# Interface substitutions in a minibinder against tetrahydromethanopterin S-methyltransferase subunit A

The target was tetrahydromethanopterin S-methyltransferase subunit A from Euryarchaeota.

Target sequence: MVEKKSVEEWPPVVGDYTTGDVESAVAVVTLGSHMENTPVDAGASISGPLHTENLGIEKVIANVVSNPNLRFLVVCGAEVQGHITGQSIKALYENGADPEKKRINGATGAIPYVENLNEEAIQRFRDQVEVIDLVDVEDPHQIQAQIKECLAQDSGAFEEESLVIKLPKEELKSTHSTENT

Starting minibinder sequence: GPVTPEDTYKVLYAIQYSYEAGERLIRDEVINFARRKGFSDKQIRIILKNIVEILKKLPDYEDLIRQVREILAQ

Co-folded model of the target and the binder:
Amino acid sequence: MVEKKSVEEWPPVVGDYTTGDVESAVAVVTLGSHMENTPVDAGASISGPLHTENLGIEKVIANVVSNPNLRFLVVCGAEVQGHITGQSIKALYENGADPEKKRINGATGAIPYVENLNEEAIQRFRDQVEVIDLVDVEDPHQIQAQIKECLAQDSGAFEEESLVIKLPKEELKSTHSTENT
Amino acid sequence: GPVTPEDTYKVLYAIQYSYEAGERLIRDEVINFARRKGFSDKQIRIILKNIVEILKKLPDYEDLIRQVREILAQ
Repeated sequence: MVEKKSVEEWPPVVGDYTTGDVESAVAVVTLGSHMENTPVDAGASISGPLHTENLGIEKVIANVVSNPNLRFLVVCGAEVQGHITGQSIKALYENGADPEKKRINGATGAIPYVENLNEEAIQRFRDQVEVIDLVDVEDPHQIQAQIKECLAQDSGAFEEESLVIKLPKEELKSTHSTENT
Repeated sequence: GPVTPEDTYKVLYAIQYSYEAGERLIRDEVINFARRKGFSDKQIRIILKNIVEILKKLPDYEDLIRQVREILAQ
């Protein structure tokens, strides 16, 4: 097993998620479902819904590649109507995105554009994790069993260091500096 | 040149970002943002119409659709 890596201030992108052991190999997205602490209680490092096939996917990728201990992404919960976000993140894993248009190749969601992910970030995601397809699975026992199976297969941290992706703020307002900007 | 889907998605992304933060759209802010991205007023009208058509295919954006339509109505 490759040694776990120290990861500071993780996850870097805020969102609607619950966190667990930062050294765990398993991240979980629950799509349109809310599963509270169920995935973290089974040993996942992070778990939360994933509603949009553009902004939401970018946030997930940024958080995943910043933690090289993550080797599995379990995609479960109810597929999101119109966004088809589970299909879209699986398509990103399988096919990447068009480097000029930023469209996820083969995604069937309404707005599957990952404007702020470059080729390095996408390739790192595809190399770092295995995506586990449990789309439309909401049974907590099945999800927890899958998490534990992934943890049993943990080969250790990915060989490269944390990849930090800066997602730019896309604000409608013209902004002025504050002390924190 | 004609408005591309990518042009529409650039403006939609900012609108989504603001909406998910709980903010209401303000017409001048939306228009000025699109102008900063290089779009003419004619292009902006097309982009906002395209955004309404995209959002109509998605659940949970009924309030956002009303806000974008209000901007289009001036």

All structures and effects on binding described here were predicted computationally, not measured.

## Helix 1 and the binder loops

The first variant introduced I15E+L25A into the starting design, the initial template. Binder I15, in helix 1, and L25, in a loop, both grazed target L172. The variant's predicted affinity fell far below the template's. Neither new residue kept a stable contact, and binder Y13 and A14 lost their packing on target E170, as did binder S18 on target L172. The two aliphatic side chains may have helped to position helix 1.

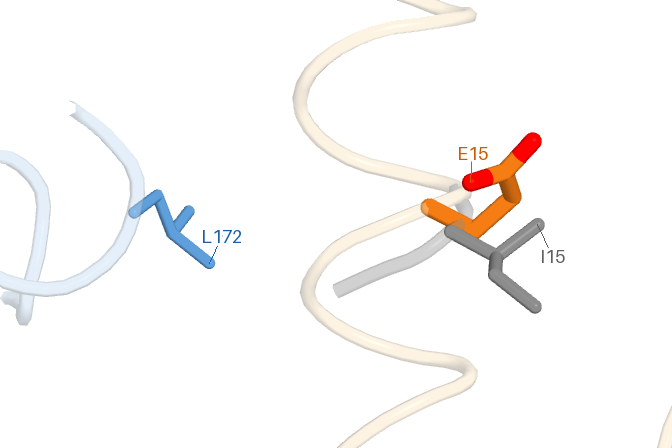
I15E beside target L172, with the old side chain in gray, the new one in orange and the target in blue. In every panel, a dashed line is a polar contact in that particular model; a bond that most other predictions lack is treated as absent in the text.

Y61R replaced a loop tyrosine that rested against target H83. Carrying it, the binder was severely impaired in modelled binding. The arginine only brushed H83, suggesting that a flat aromatic ring suited this histidine better than a flexible, positively charged chain.

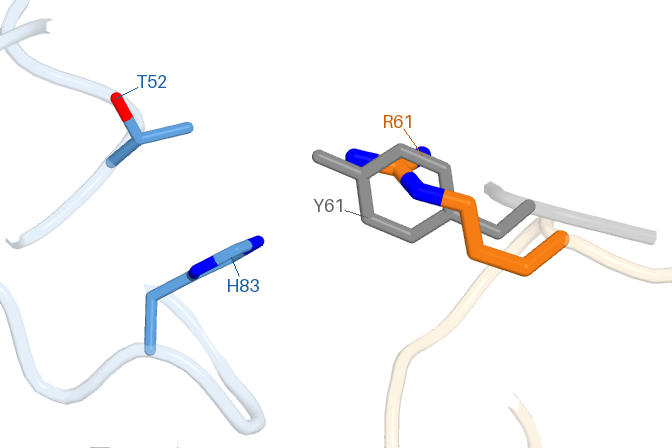
Y61R with target T52 and H83.

Y17Q+L58F changed a helix 1 tyrosine lying against target L55 and a loop leucine contacting target G82, H83 and A110. For predicted binding, the pair was beneficial, and this variant became the template. Both positions kept their partners, while Q17 added target K169 and F58 added target I111. The larger ring may have filled its site more completely, although neither substitution was tested alone.

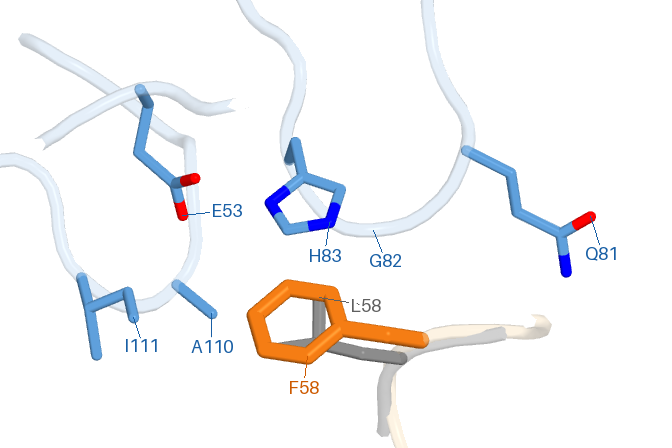
L58F among target G82, H83, A110 and I111.

## The helical surface near target L172

V30M lengthened a helix 2 residue in marginal contact with target L172. Set against the template, its computed binding was far inferior. Methionine made no closer contact, and binder Y9 lost its interactions with target N54 and E115. The longer chain possibly disturbed the seating of the helices, but its own contacts did not explain the loss.

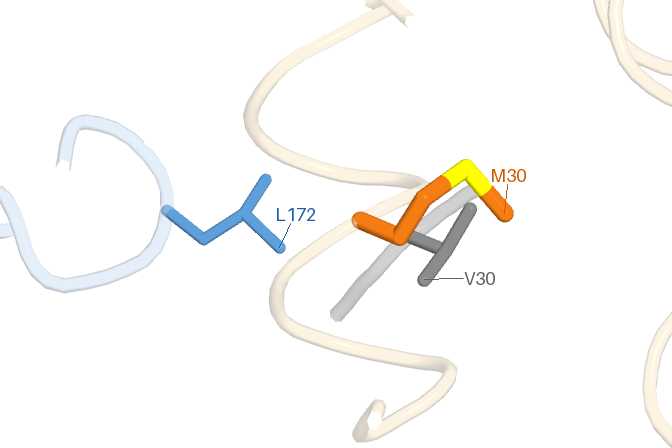
V30M next to target L172.

A14M+A21Y enlarged two helix 1 alanines, the first packed against target E170 and L172, the second just reaching target K169. Predicted affinity dropped far below that of the template. Y21 settled against K169, but M14 retained only a light touch on L172. Position 14 may have had little room for bulk, though the tyrosine could also have been responsible.

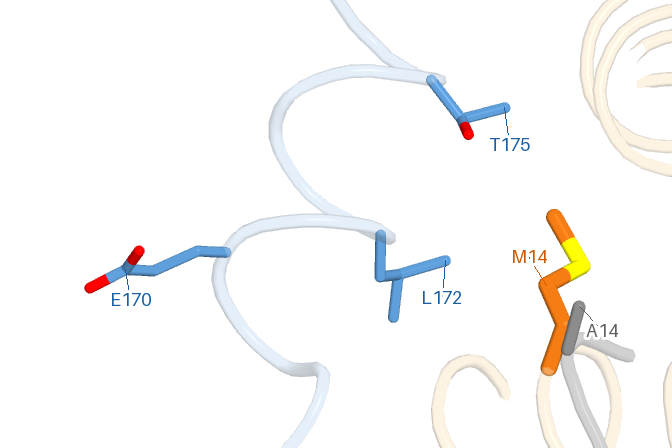
A14M with target E170, L172 and T175.

## Helix 1 and its flanking contacts

E6I+F58S replaced a helix 1 glutamate that contacted target K101 and hydrogen-bonded to target Y113, along with the loop phenylalanine lying on target G82, H83, A110 and I111. With these substitutions, the binder was greatly impaired in predicted binding. I6 kept only packing against Y113, S58 had no lasting contact, and binder P59 left target Q81. Serine was probably too small and polar to stand in for the ring, and isoleucine could not supply the hydrogen bond.

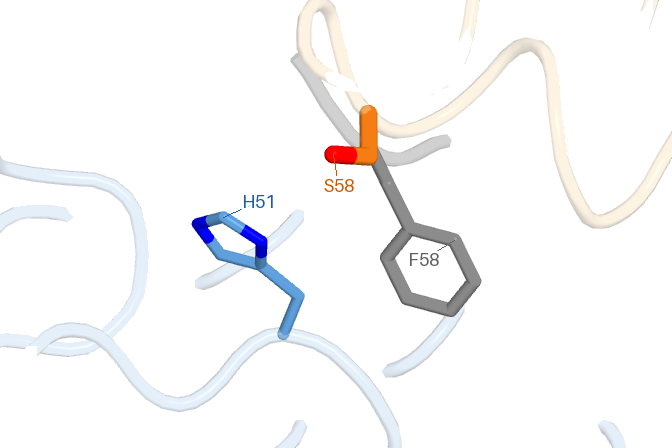
F58S near target H51, with the template binder superimposed on the variant's pose.

P5I+A14H+Q17D altered helix 1, where P5 had grazed target Y113, A14 had contacted target E170 and L172, and Q17 had lain against target L55 and K169. The combination was very harmful to computed binding. No reliable bound arrangement emerged, so new contacts could not be assigned. Crowding at position 14 and a new negative charge near target E170 were possible causes.

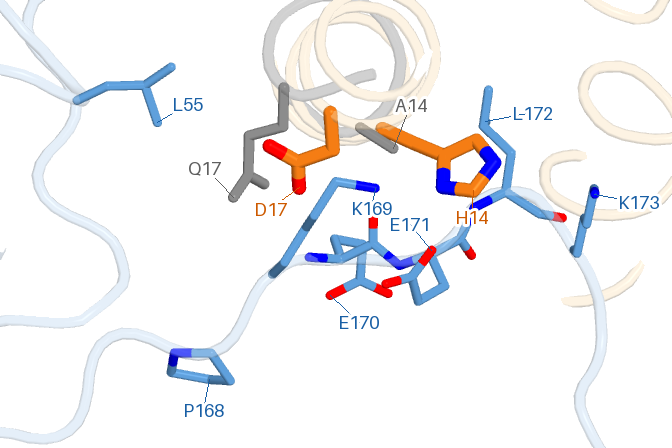
Q17D and A14H superimposed on the template's pose, near target L55 and P168 to K173.

Y13P+E29H+F58A touched three parts of the binder. Y13 in helix 1 had packed against target L55 and E170 and hydrogen-bonded to target N116, E29 in helix 2 had contacted target K173, and F58 had occupied the site around target H83 and I111. Compared with the template, the variant showed far inferior predicted binding. It could not be placed on the target with confidence. Proline, lacking a backbone amide hydrogen, may have distorted helix 1, and two aromatic contact surfaces were removed at once.

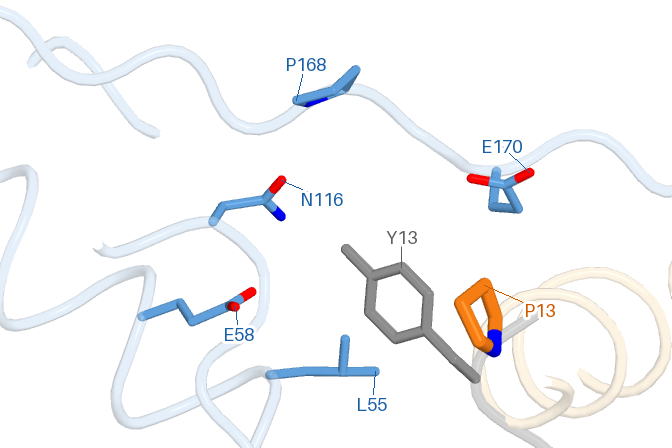
Y13P overlaid on the template's pose, with target L55, E58, N116 and E170.

In Y9H+I15V+I54T, the replaced helix 1 tyrosine had hydrogen-bonded to target N54 and packed against target N54, I111, Y113 and E115. Binder I15 and I54, the latter in helix 3, had lightly touched target L172 and I111, respectively. Predicted affinity rose above the template's, and all three substitutions were carried forward. H9 hydrogen-bonded to both N54 and E115, while V15 and T54 stayed peripheral. Hydrogen bonds also formed from binder Y13 to target E58 and from binder Q17 to the backbone of target E170. Imidazole, which can both donate and accept hydrogen bonds, plausibly suited this polar patch, but its contribution was not isolated.

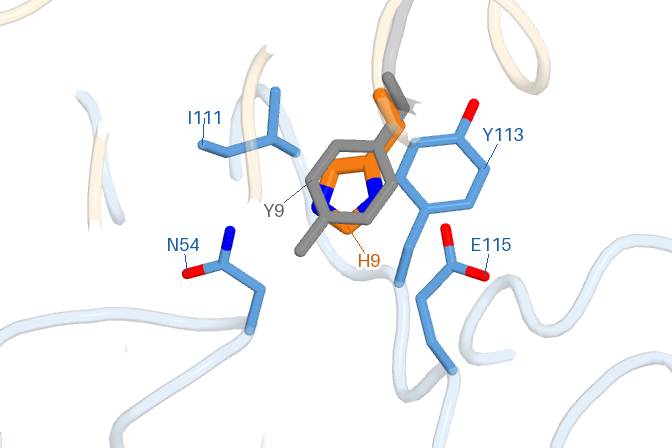
Y9H among target N54, I111, Y113 and E115.

Q17R+E20M+Y61Q replaced that backbone-bonded glutamine, a helix 1 glutamate skirting target T52 and L55, and the tyrosine on target H83. Carrying these changes, the binder was impaired in modelled binding. R17 still lay against target L55 and K169 but lacked the hydrogen bond, and neither M20 nor Q61 held a steady contact. As with Y61R, loss of the ring on H83 probably contributed.

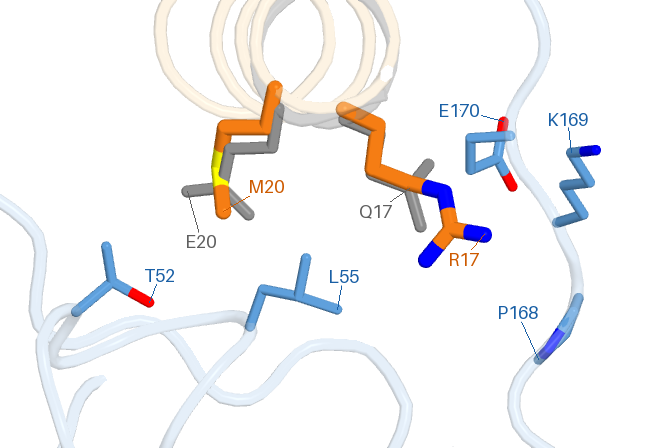
Q17R and E20M with target T52, L55, K169 and E170.

Y13H+A21Y+F58W exchanged the tyrosine hydrogen-bonded to target E58 and N116, the alanine near target K169, and the phenylalanine on target G82, H83, A110 and I111. For predicted binding, the set was highly detrimental. H13 kept both hydrogen bonds and added one to target E171, but lost packing on target E115 and E170. W58 hydrogen-bonded to H83 but left G82, and Y21 made only glancing contacts. The added polar interactions apparently did not make up for a poorer fit.

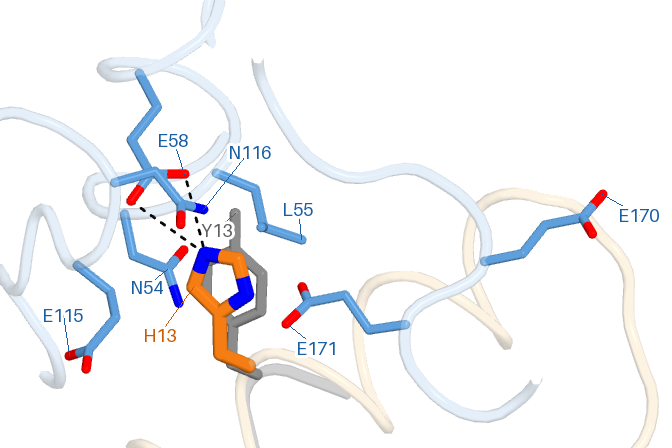
Y13H with target L55, E58, N116 and E171.

## The helices and the site around target I111

R36N shortened a helix 2 arginine that hydrogen-bonded to the backbone of target E171 and L172 and rested on target S174. Against the template, its computed binding was superior, and it became the new template. N36 only skimmed target H176 and T178, so its own contacts did not explain the gain. Binder Y13 shifted from target E170 to P168, and binder A14 gained packing on target E171 and L172. Removing the arginine may have let this target loop settle more favorably against helix 1.

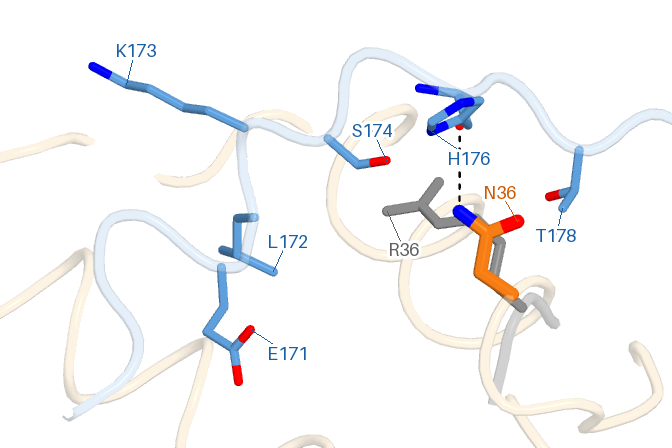
R36N beside target E171, L172, S174, H176 and T178.

K10D+L12K+N32F changed K10 and L12 in helix 1, which respectively grazed target E115 and packed against target I111, and N32 in helix 2, which just reached target S177. Predicted affinity sank far below the template's. The model gave no dependable complex. Aspartate may have repelled E115, and lysine would have brought a charge against the nonpolar I111.

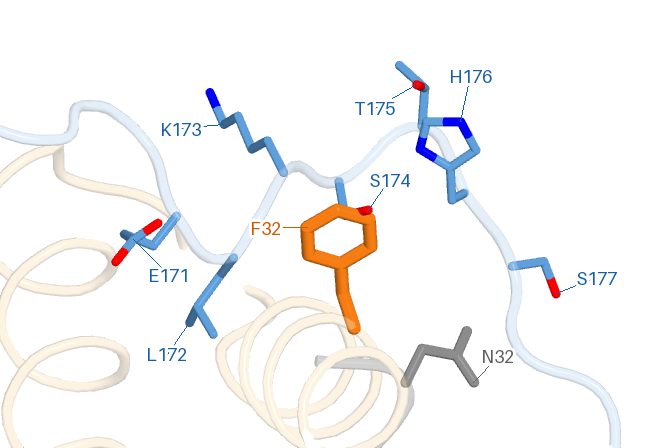
N32F superimposed on the template's pose, alongside target E171 to S177.

F58Y added a hydroxyl to the loop ring seated on target G82, H83, A110 and I111. With this single change, the binder was strongly impaired in predicted binding. Y58 kept those partners and hydrogen-bonded to target E53, but binder Y13 and Q17 lost their interactions with target P168, and binder A14 left target E171. Accommodating the hydroxyl may have displaced the binder, or cost more in lost solvation than the new bond returned.

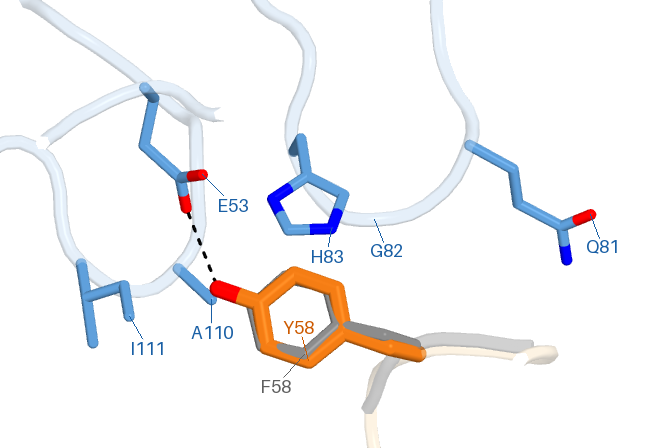
F58Y among target E53, G82, H83, A110 and I111.

H9Y+V15N+F58Y combined the same loop substitution with replacement of the histidine bonded to target N54 and E115 and the valine bordering target L172. Together they were very harmful to modelled binding. The binder's position on the target was left uncertain. F58Y had been damaging alone, so the result said little about the other two substitutions.

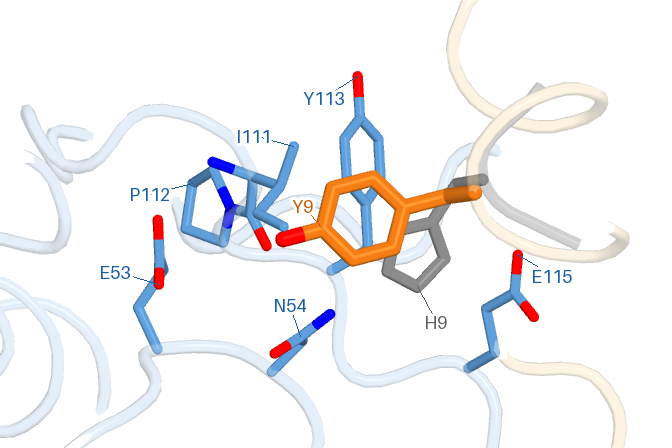
H9Y overlaid on the template's pose, with target N54, I111, Y113 and E115.

E6W+F58N replaced the glutamate lying against target K101 and Y113 and the phenylalanine in the site around target H83 and I111. Relative to the template, predicted binding was inferior. The binder shifted on the target, with W6 keeping both partners and adding target E115, while N58 only brushed target H51 and V80. Loss of the phenyl anchor was a likely cause, perhaps partly offset by the tryptophan's packing.

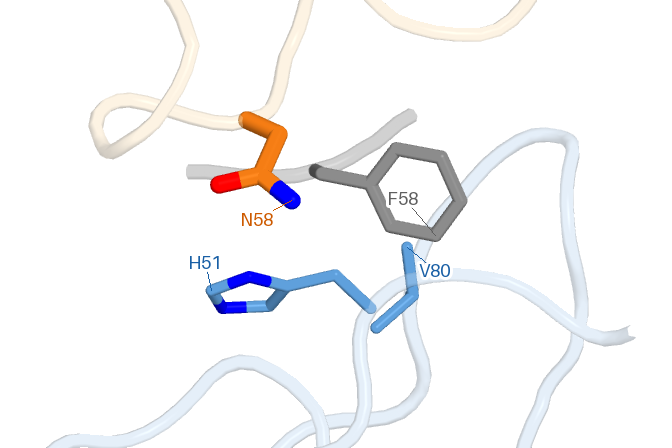
F58N near target H51 and V80, with the template binder superimposed on the variant's pose.

## The interface as a whole

The best design carried Y9H+I15V+Y17Q+R36N+I54T+L58F. Its predicted binding was far better than that of the starting design, and its interface was modelled with confidence.

Final sequence: GPVTPEDTHKVLYAVQQSYEAGERLIRDEVINFARNKGFSDKQIRIILKNIVETLKKFPDYEDLIRQVREILAQ

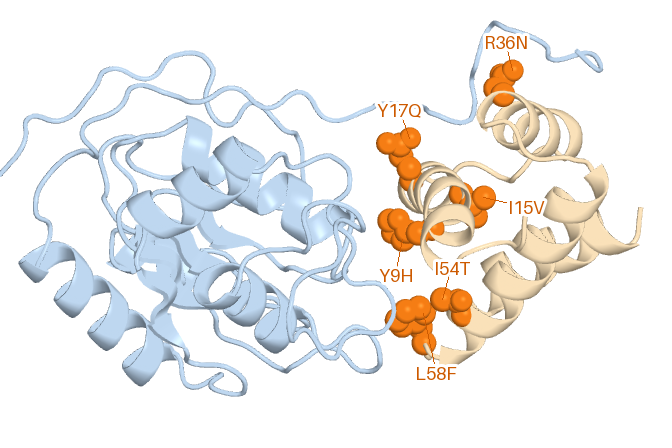
The final complex, with the target in pale blue, the binder in pale orange and side chains that differ from the start as orange spheres.

The predictions favored a binder whose helix 1 combined hydrogen bonding with close packing. Its polar contacts ran from H9 to target N54 and E115, from Y13 to target E58 and N116, from Q16 to target N54, and from Q17 to the backbone of target P168, E170 and E171. Nonpolar L12 covered target I111, while small A14 and S18 joined V30 and F33 of helix 2 around target L172. In the binder's loop, the predictions favored phenylalanine at 58 and tyrosine at 61, both against target H83, and at binder position 36 they preferred a short asparagine to arginine.

Single substitutions argued most directly against methionine at binder position 30, tyrosine at 58 and arginine at 61. Combined substitutions also cautioned against a charge at 12, proline at 13, bulk at 14, polar residues at 15 and small residues at 58. An extra hydrogen bond was generally not favored when it came at the expense of existing packing.